Substitutions in a nanobody against a TusD homolog

The site on this gammaproteobacterial homolog of the sulfurtransferase TusD poses a mixed chemical problem. A leucine-rich helix offers a greasy surface, while the adjoining loop and C-terminal strand present polar groups and neighboring opposite charges. All structures and outcomes here are computed, with no input from binding measurements.

Target sequence: MSLSYVLVVNGPVYGRQSSLTAFRFAKAVIEKGHTLTRVFFYQDGVSNASSLTVPANDEFDLVAAWQSLSKESGVELETCVAAALRRGQVSEEEAKQHALTSSNMADGFSQAGLGALSEALLTADRVIQF

Starting nanobody: EVQLVESGGGVVQPGGSLRLSCAASGFTVSEYAMYWYRQAAGIERELIASILLGGLTAYVDSVKGRFTISRDNSENTMYLQMNSLRAEDTGLYYCARPRIESTYGVGPRGLDELYWGQGTLVTVSS

In silico complex, binder last:
């Protein structure tokens, strides 16, 4: 039976295992023939969208892994605008809007408001938080 | 022992307001995703509002802008503020929590995977 999934990732890209676990879960969902339409990065999870992280030699490059997953499967990678701005995760558009000197959102990530997340949370067959 | 007790239901005219309470025991409300469902006569329970870990909320279109889910950790209680009530809002209102708490949380699907309260009746009639 094919189910639709939405993931909400609260955990930071590094320092805890929750974001890596979320990525492994995302791959498993797709490999089992389910539909994964969105991954929402909320709270500290917005760090998964940074173009300015450098993993240690023995660490998985999780930002690149998310980017590859989105390109290969079409999964939407979305950050909460408010959570991102409060944590210094900034798109080019938000940098201009707030008169900041630079931006750091990695390619393949987009910003979403809580309204889009609300709709996704109510229509998916499964909503899993990390 | 996990327990959920709804209160605050009643009879109200269209356009009126009610605030439902879901008093929780056996767990801390801020540590779980929590939900409001409603059930009209002859219909399956429907999810109408969610509050997730970290305070993220979601509402079905029919109540968006009129209903607000919230929780108060000091009282260990979840609330549903219902404004601009309509006849279509009549039904039995349940609060719910997932039976399984994991580090990662679980969404509202699978009704047999939830703890339920007894329900509180809301009647909107002119």

Numbering is sequential along each chain, not by an antibody scheme, and residues belong to the binder unless assigned to the target. Initially, framework Leu47 and Val60 touch target Leu122, while CDR2 residues Leu52, Leu56 and Ala58 gather around target Leu121. In CDR3, Arg109 rests against target Asp125.

Step 1. Against the target, the Ala58→Thr/Tyr104→Thr/Arg109→Asn variant is predicted to perform worse than the starting design, which remains the current lead. Ala58 ordinarily fits against target Ser118, Leu121 and Leu122, Tyr104 grazes the target strand, and Arg109 meets target Asp125. The variant has no reliable placement, so the loss cannot be traced to a contact.

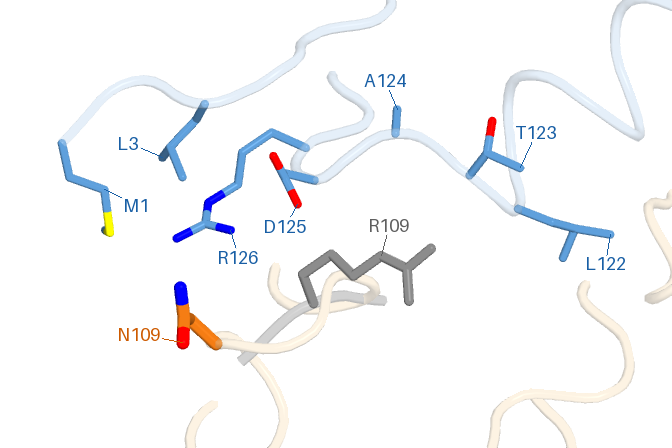
Arg109→Asn overlaid on the earlier pose near target Asp125 and Arg126, with the old side chain gray, the new one orange and target residues blue. Dashes in these pictures mark polar contacts in a single prediction; some don't hold up in repeat predictions, and the text doesn't count them.

Step 2. Val106→Thr/Arg109→Glu brings a large computed loss in complex formation. In the lead, Val106 only brushes target Val127. Reversing the charge beside target Asp125 could cause repulsion, but the variant's pose is too uncertain to confirm this.

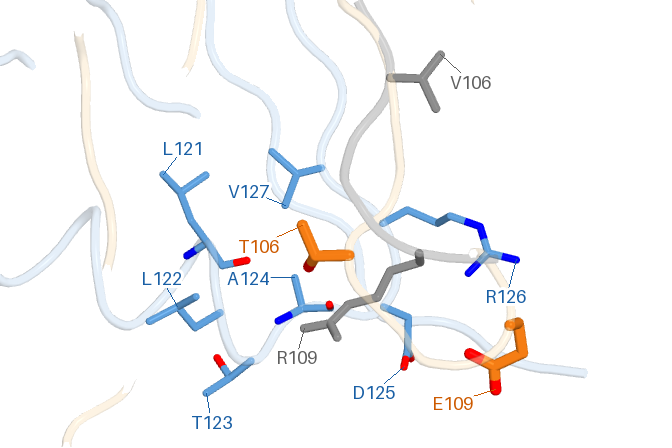
Val106→Thr/Arg109→Glu overlaid on the earlier pose near target Asp125, Arg126 and Val127.

Step 3. Arg99→Ile/Pro108→Thr/Gly110→Arg is predicted to make the binder far stickier, and the variant becomes the current lead. None of the replaced residues makes a lasting target contact, nor does Ile99. Thr108 now hydrogen-bonds to the backbone of target Asp125, and Arg110 lies against target Leu3, though near the like charge of target Arg126. Leu53 and Gly105 gain backbone hydrogen bonds to target Gln129, Val106 settles against target Ile128, and Arg109 gives up its packing against target Asp125. Removing proline may free CDR3 to pair with the target strand, although no substitution is isolated.

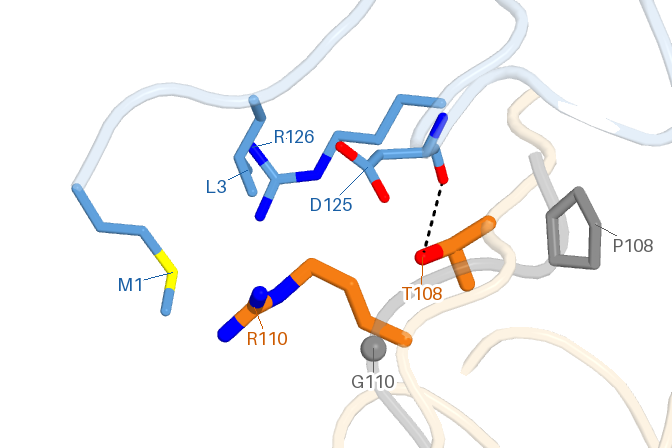
Pro108→Thr/Gly110→Arg near target Leu3, Asp125 and Arg126, with the old binder overlaid on the new pose.

Step 4. The Gly55→Asp/Val106→Ile/Gly107→Met variant is modelled as performing worse than the current lead. Position 55 stays out of steady contact, and Ile106 still meets target Ile128. Met107 keeps glycine's backbone bond with target Val127 and adds packing against target Leu121 and Val127, while Arg110 reaches target Met1. These contacts do not explain the decline.

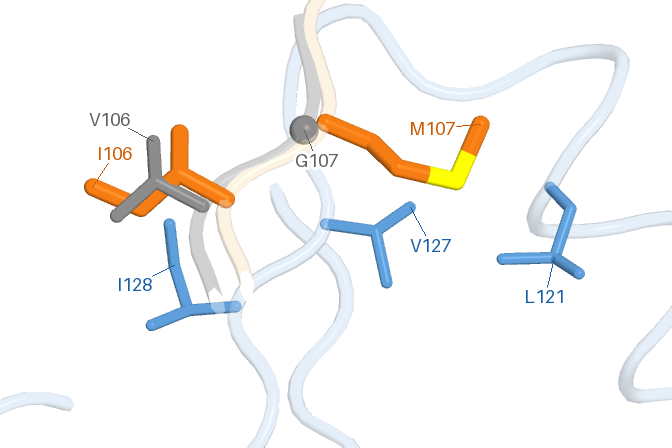
Val106→Ile/Gly107→Met beside target Leu121, Val127 and Ile128.

Step 5. For Gly105→Ser/Arg109→Lys/Glu113→Arg, the predicted consequence for complex formation is a large loss. In the lead, Gly105 pairs with target Gln129, Arg109 hydrogen-bonds to the backbone of target Leu122 and Asp125, and Glu113 forms a salt bridge with target Arg126. No dependable pose emerges, but turning that bridge into two positive charges plausibly contributes.

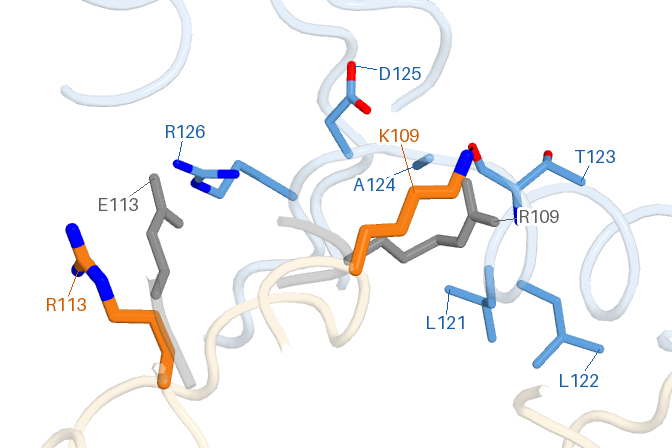
Arg109→Lys/Glu113→Arg beside target Leu122, Asp125 and Arg126.

Step 6. Leu52→Phe/Val106→Ile/Glu113→Gly is expected to leave the binder far less sticky. A rigid ring may fit poorly where Leu52 meets target Leu121 and Gln129, and glycine cannot form the salt bridge to target Arg126. The side chain facing target Ile128 also grows. Without a trustworthy pose, the cause remains open.

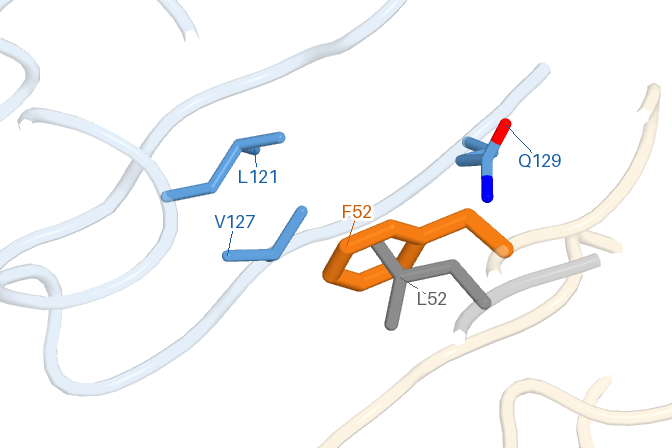
Leu52→Phe beside target Leu121, Val127 and Gln129.

Step 7. The Leu53→Tyr/Thr108→Asp/Arg109→Leu variant is predicted to fare far worse than the current lead. All three original residues make hydrogen bonds, Leu53 to target Gln129 and the others around target Asp125. The variant cannot be placed reliably. Adding a carboxylate and removing a positive charge near that target aspartate may be unfavorable.

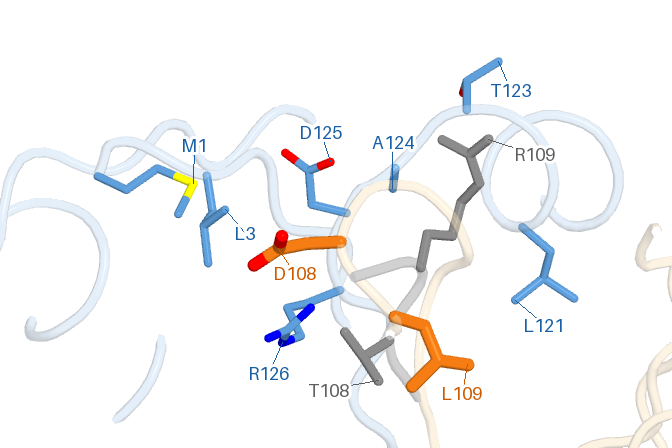
Thr108→Asp/Arg109→Leu near target Thr123, Ala124, Asp125 and Arg126.

Step 8. Gly105→Ala/Arg109→His produces a computed loss in complex formation. Ala105 retains the backbone bond with target Gln129 and adds packing there. His109 still touches target Leu122, but hydrogen-bonds to the backbone of target Leu121 and Ala124, whereas arginine bonds to target Leu122 and Asp125. The shorter histidine may be only a partial stand-in.

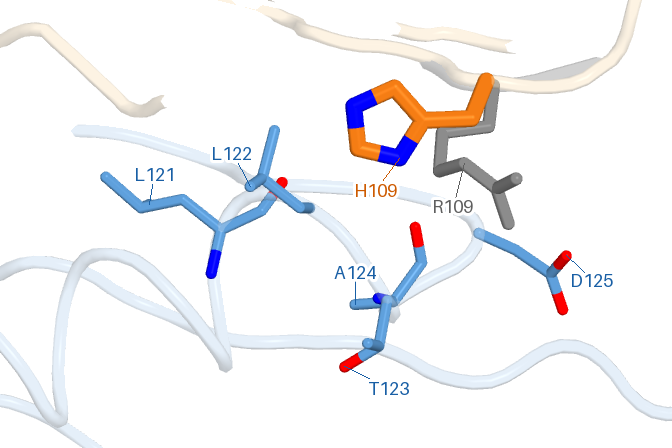
Arg109→His beside target Leu121, Leu122, Ala124 and Asp125.

Step 9. Gly105→Tyr/Gly107→Met renders the binder far less sticky in the prediction. The backbone bonds to target Gln129 and Val127 survive, the new side chains touch those residues and target Leu121, and Tyr104 gains contact with target Ile128. The contacts alone give no reason for the loss; perhaps the loop needs backbone angles that glycine adopts most easily.

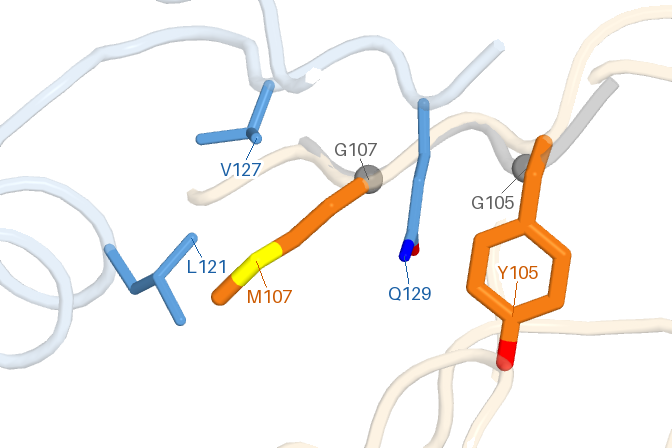
Gly105→Tyr/Gly107→Met beside target Leu121, Val127 and Gln129.

Step 10. Against the target, the Gly107→Asp/Arg110→Leu/Glu113→Trp variant is computed to perform far worse than the current lead. It puts a charge beside nonpolar target Val127, replaces the arginine touching target Leu3 and removes the acidic partner of target Arg126. The first and third changes look costly, but there is no credible pose to check.

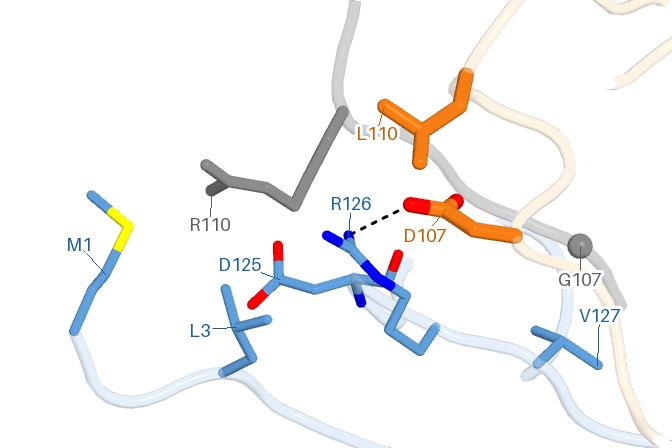
Gly107→Asp/Arg110→Leu near target Leu3, Arg126 and Val127.

Step 11. Gly55→Asp/Arg110→Gln yields a predicted gain in complex formation, and both substitutions pass into the current lead. Position 55 again makes no persistent contact. Gln110 trades arginine's contact with target Leu3 for a hydrogen bond to target Asp125, and removes the positive charge near target Arg126. Relief of repulsion is a reasonable inference, though Asp55 may contribute indirectly.

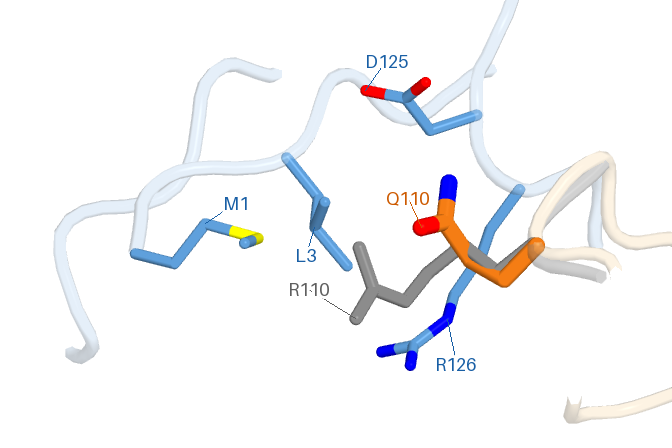
Arg110→Gln near target Met1, Leu3, Asp125 and Arg126.

Step 12. Gly105→Ser/Thr108→Asp is modelled as making the binder far less sticky than the new lead. Ser105 loses the backbone bond with target Gln129 and merely skims the strand, while position 108 makes only glancing contact before and after. CDR2 gains some packing, but Arg109 and Gln110 lose their bonds to target Asp125, and Tyr104 leaves target Thr21. CDR3 appears to loosen along its length.

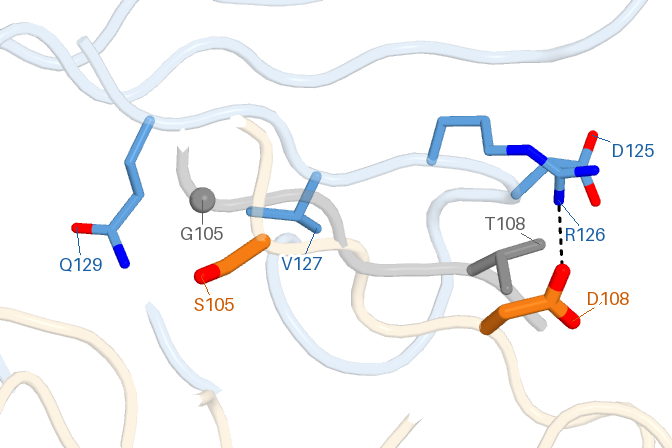
Gly105→Ser/Thr108→Asp beside target Asp125, Arg126, Val127 and Gln129.

Step 13. The Ala58→Val/Thr103→Val/Arg109→Lys variant is expected to perform far worse than the current lead. Val58 keeps alanine's helix contacts, and Val103 begins to graze the target's C-terminus. Lys109 forms a salt bridge with target Asp125 but lacks arginine's bonds to the target backbone. Gly105 switches from target Gln129 to target Val127, and Val106 leaves target Ile128. The strand pairing seems to slip, suggesting that positive charge at 109 is not enough.

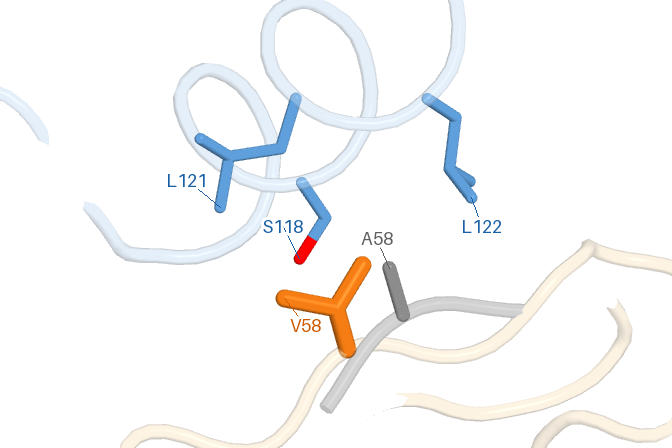
Ala58→Val beside target Ser118, Leu121 and Leu122.

Step 14. With Tyr104→Met/Gly105→Leu/Gly107→Ala, the computed effect on complex formation is a large loss. Tyr104 spans target Thr21 and Phe130, whereas Met104 lies against target Ile128 and Phe130 and takes over Gly105's backbone bond with target Gln129. Leu105 instead touches target Arg126 and Ile128, and Ala107 stays bonded to target Val127. The altered pairing may outweigh the extra packing gained by Leu53 and Leu56.

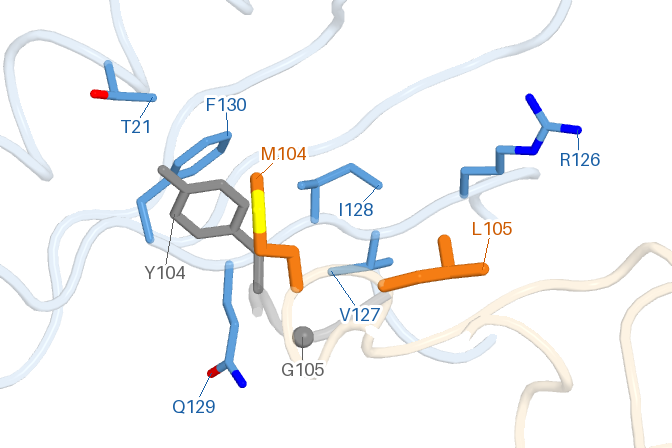
Tyr104→Met/Gly105→Leu near target Thr21, Ile128, Gln129 and Phe130.

Step 15. Tyr104→Phe/Arg109→Tyr is predicted to render the binder far less sticky. The ring contacting target Thr21 and Phe130 loses its hydroxyl, and an aromatic group replaces arginine at the end of the target helix. The latter is the larger chemical change, but the uncertain pose leaves their shares unresolved.

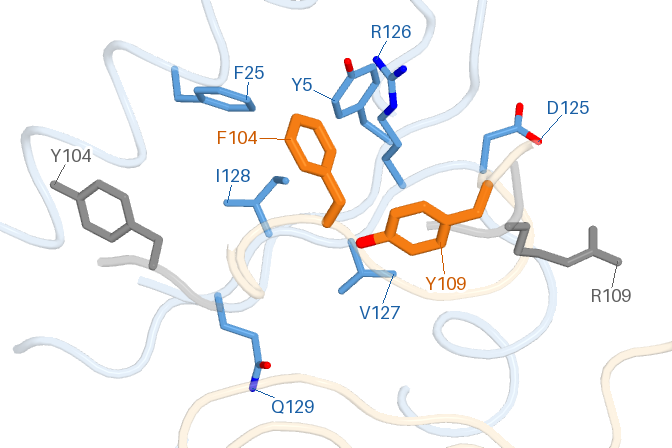
Tyr104→Phe/Arg109→Tyr overlaid on the earlier pose, with target Tyr5, Phe25 and Asp125 through Gln129.

Step 16. The Tyr104→Gly/Gly107→Ile/Arg109→Ile variant is computed to fare far worse than the current lead. Gly104 loses the ring's contacts. Ile109 touches target Ala124 and Asp125 without arginine's hydrogen bonds, while Ile107 keeps its backbone bond and leans on target Val127. The binder shifts, and new CDR2 contacts with target Phe40, Tyr42 and Leu121 apparently fail to compensate.

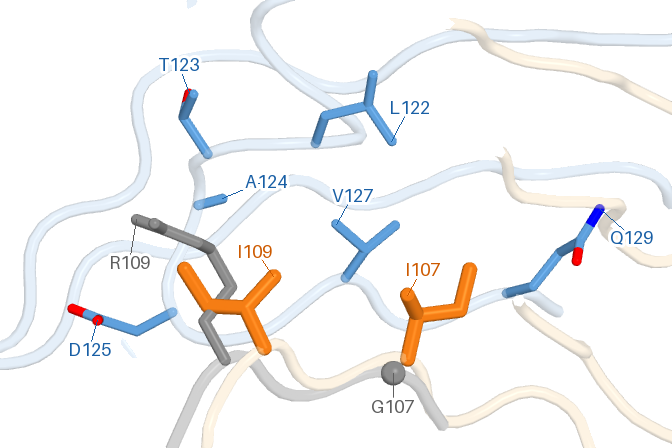
Gly107→Ile/Arg109→Ile beside target Leu122, Ala124, Asp125 and Val127.

Step 17. Leu52→His/Gly107→Val causes a large predicted loss in complex formation. Leu52 contacts target Leu121, Val127 and Gln129, but the more polar histidine retains only the first. Val107 preserves the backbone bond and adds packing against target Val127, possibly intruding on space that leucine otherwise fills.

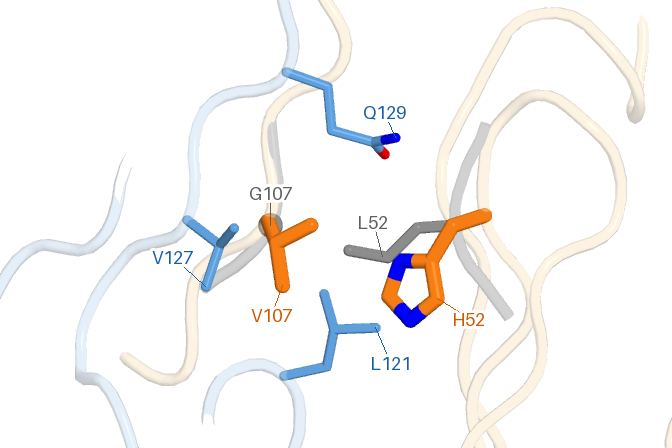
Leu52→His/Gly107→Val beside target Leu121, Val127 and Gln129.

The best design overall comes from step 11 and carries Gly55→Asp/Arg99→Ile/Pro108→Thr/Gly110→Gln. It is predicted to perform far better than the starting nanobody, with a confidently modelled interface.

Final nanobody: EVQLVESGGGVVQPGGSLRLSCAASGFTVSEYAMYWYRQAAGIERELIASILLGDLTAYVDSVKGRFTISRDNSENTMYLQMNSLRAEDTGLYYCARPIIESTYGVGTRQLDELYWGQGTLVTVSS

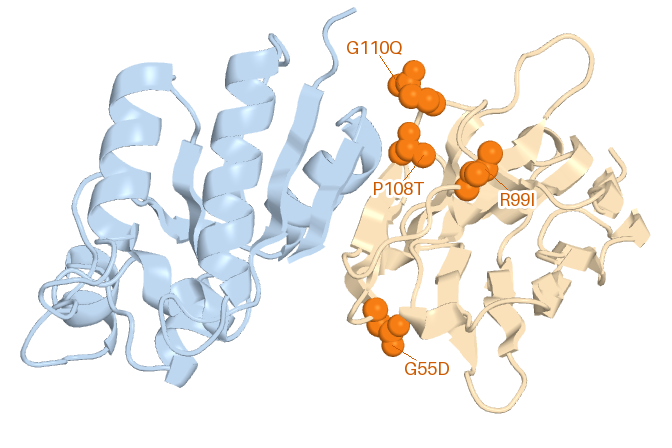
The whole final complex, with the target pale blue, the binder pale orange and side chains that differ from the start as orange spheres.

The predictions favor a binder that covers the target helix with nonpolar side chains and pairs its CDR3 backbone with the target's last strand. Leu47, Leu52, Leu56 and Ala58 supply the cover over target Leu117, Leu121 and Leu122, supported by backbone hydrogen bonds from Leu53 to target Gln129 and from Thr57 to target Ser118. Along the strand, the favored pattern is glycine at 105 and 107, bonded to target Gln129 and Val127, with Val106 against target Ile128 and the Tyr104 ring against target Thr21 and Phe130.

Around the target's charged pair, the predictions favor arginine at 109 for its bonds to the target backbone, a neutral hydrogen-bonding residue at 110 for target Asp125, and an acid at 113 for target Arg126. Threonine at 108 accompanies better outcomes than proline or aspartate.

They disfavor adding side chains at 105 or 107, even where packing increases, and replacing Leu52, Tyr104, Arg109 or Glu113. Positive charge beside target Arg126 also seems best avoided. Because every step combines substitutions, each preference for a single position remains an inference.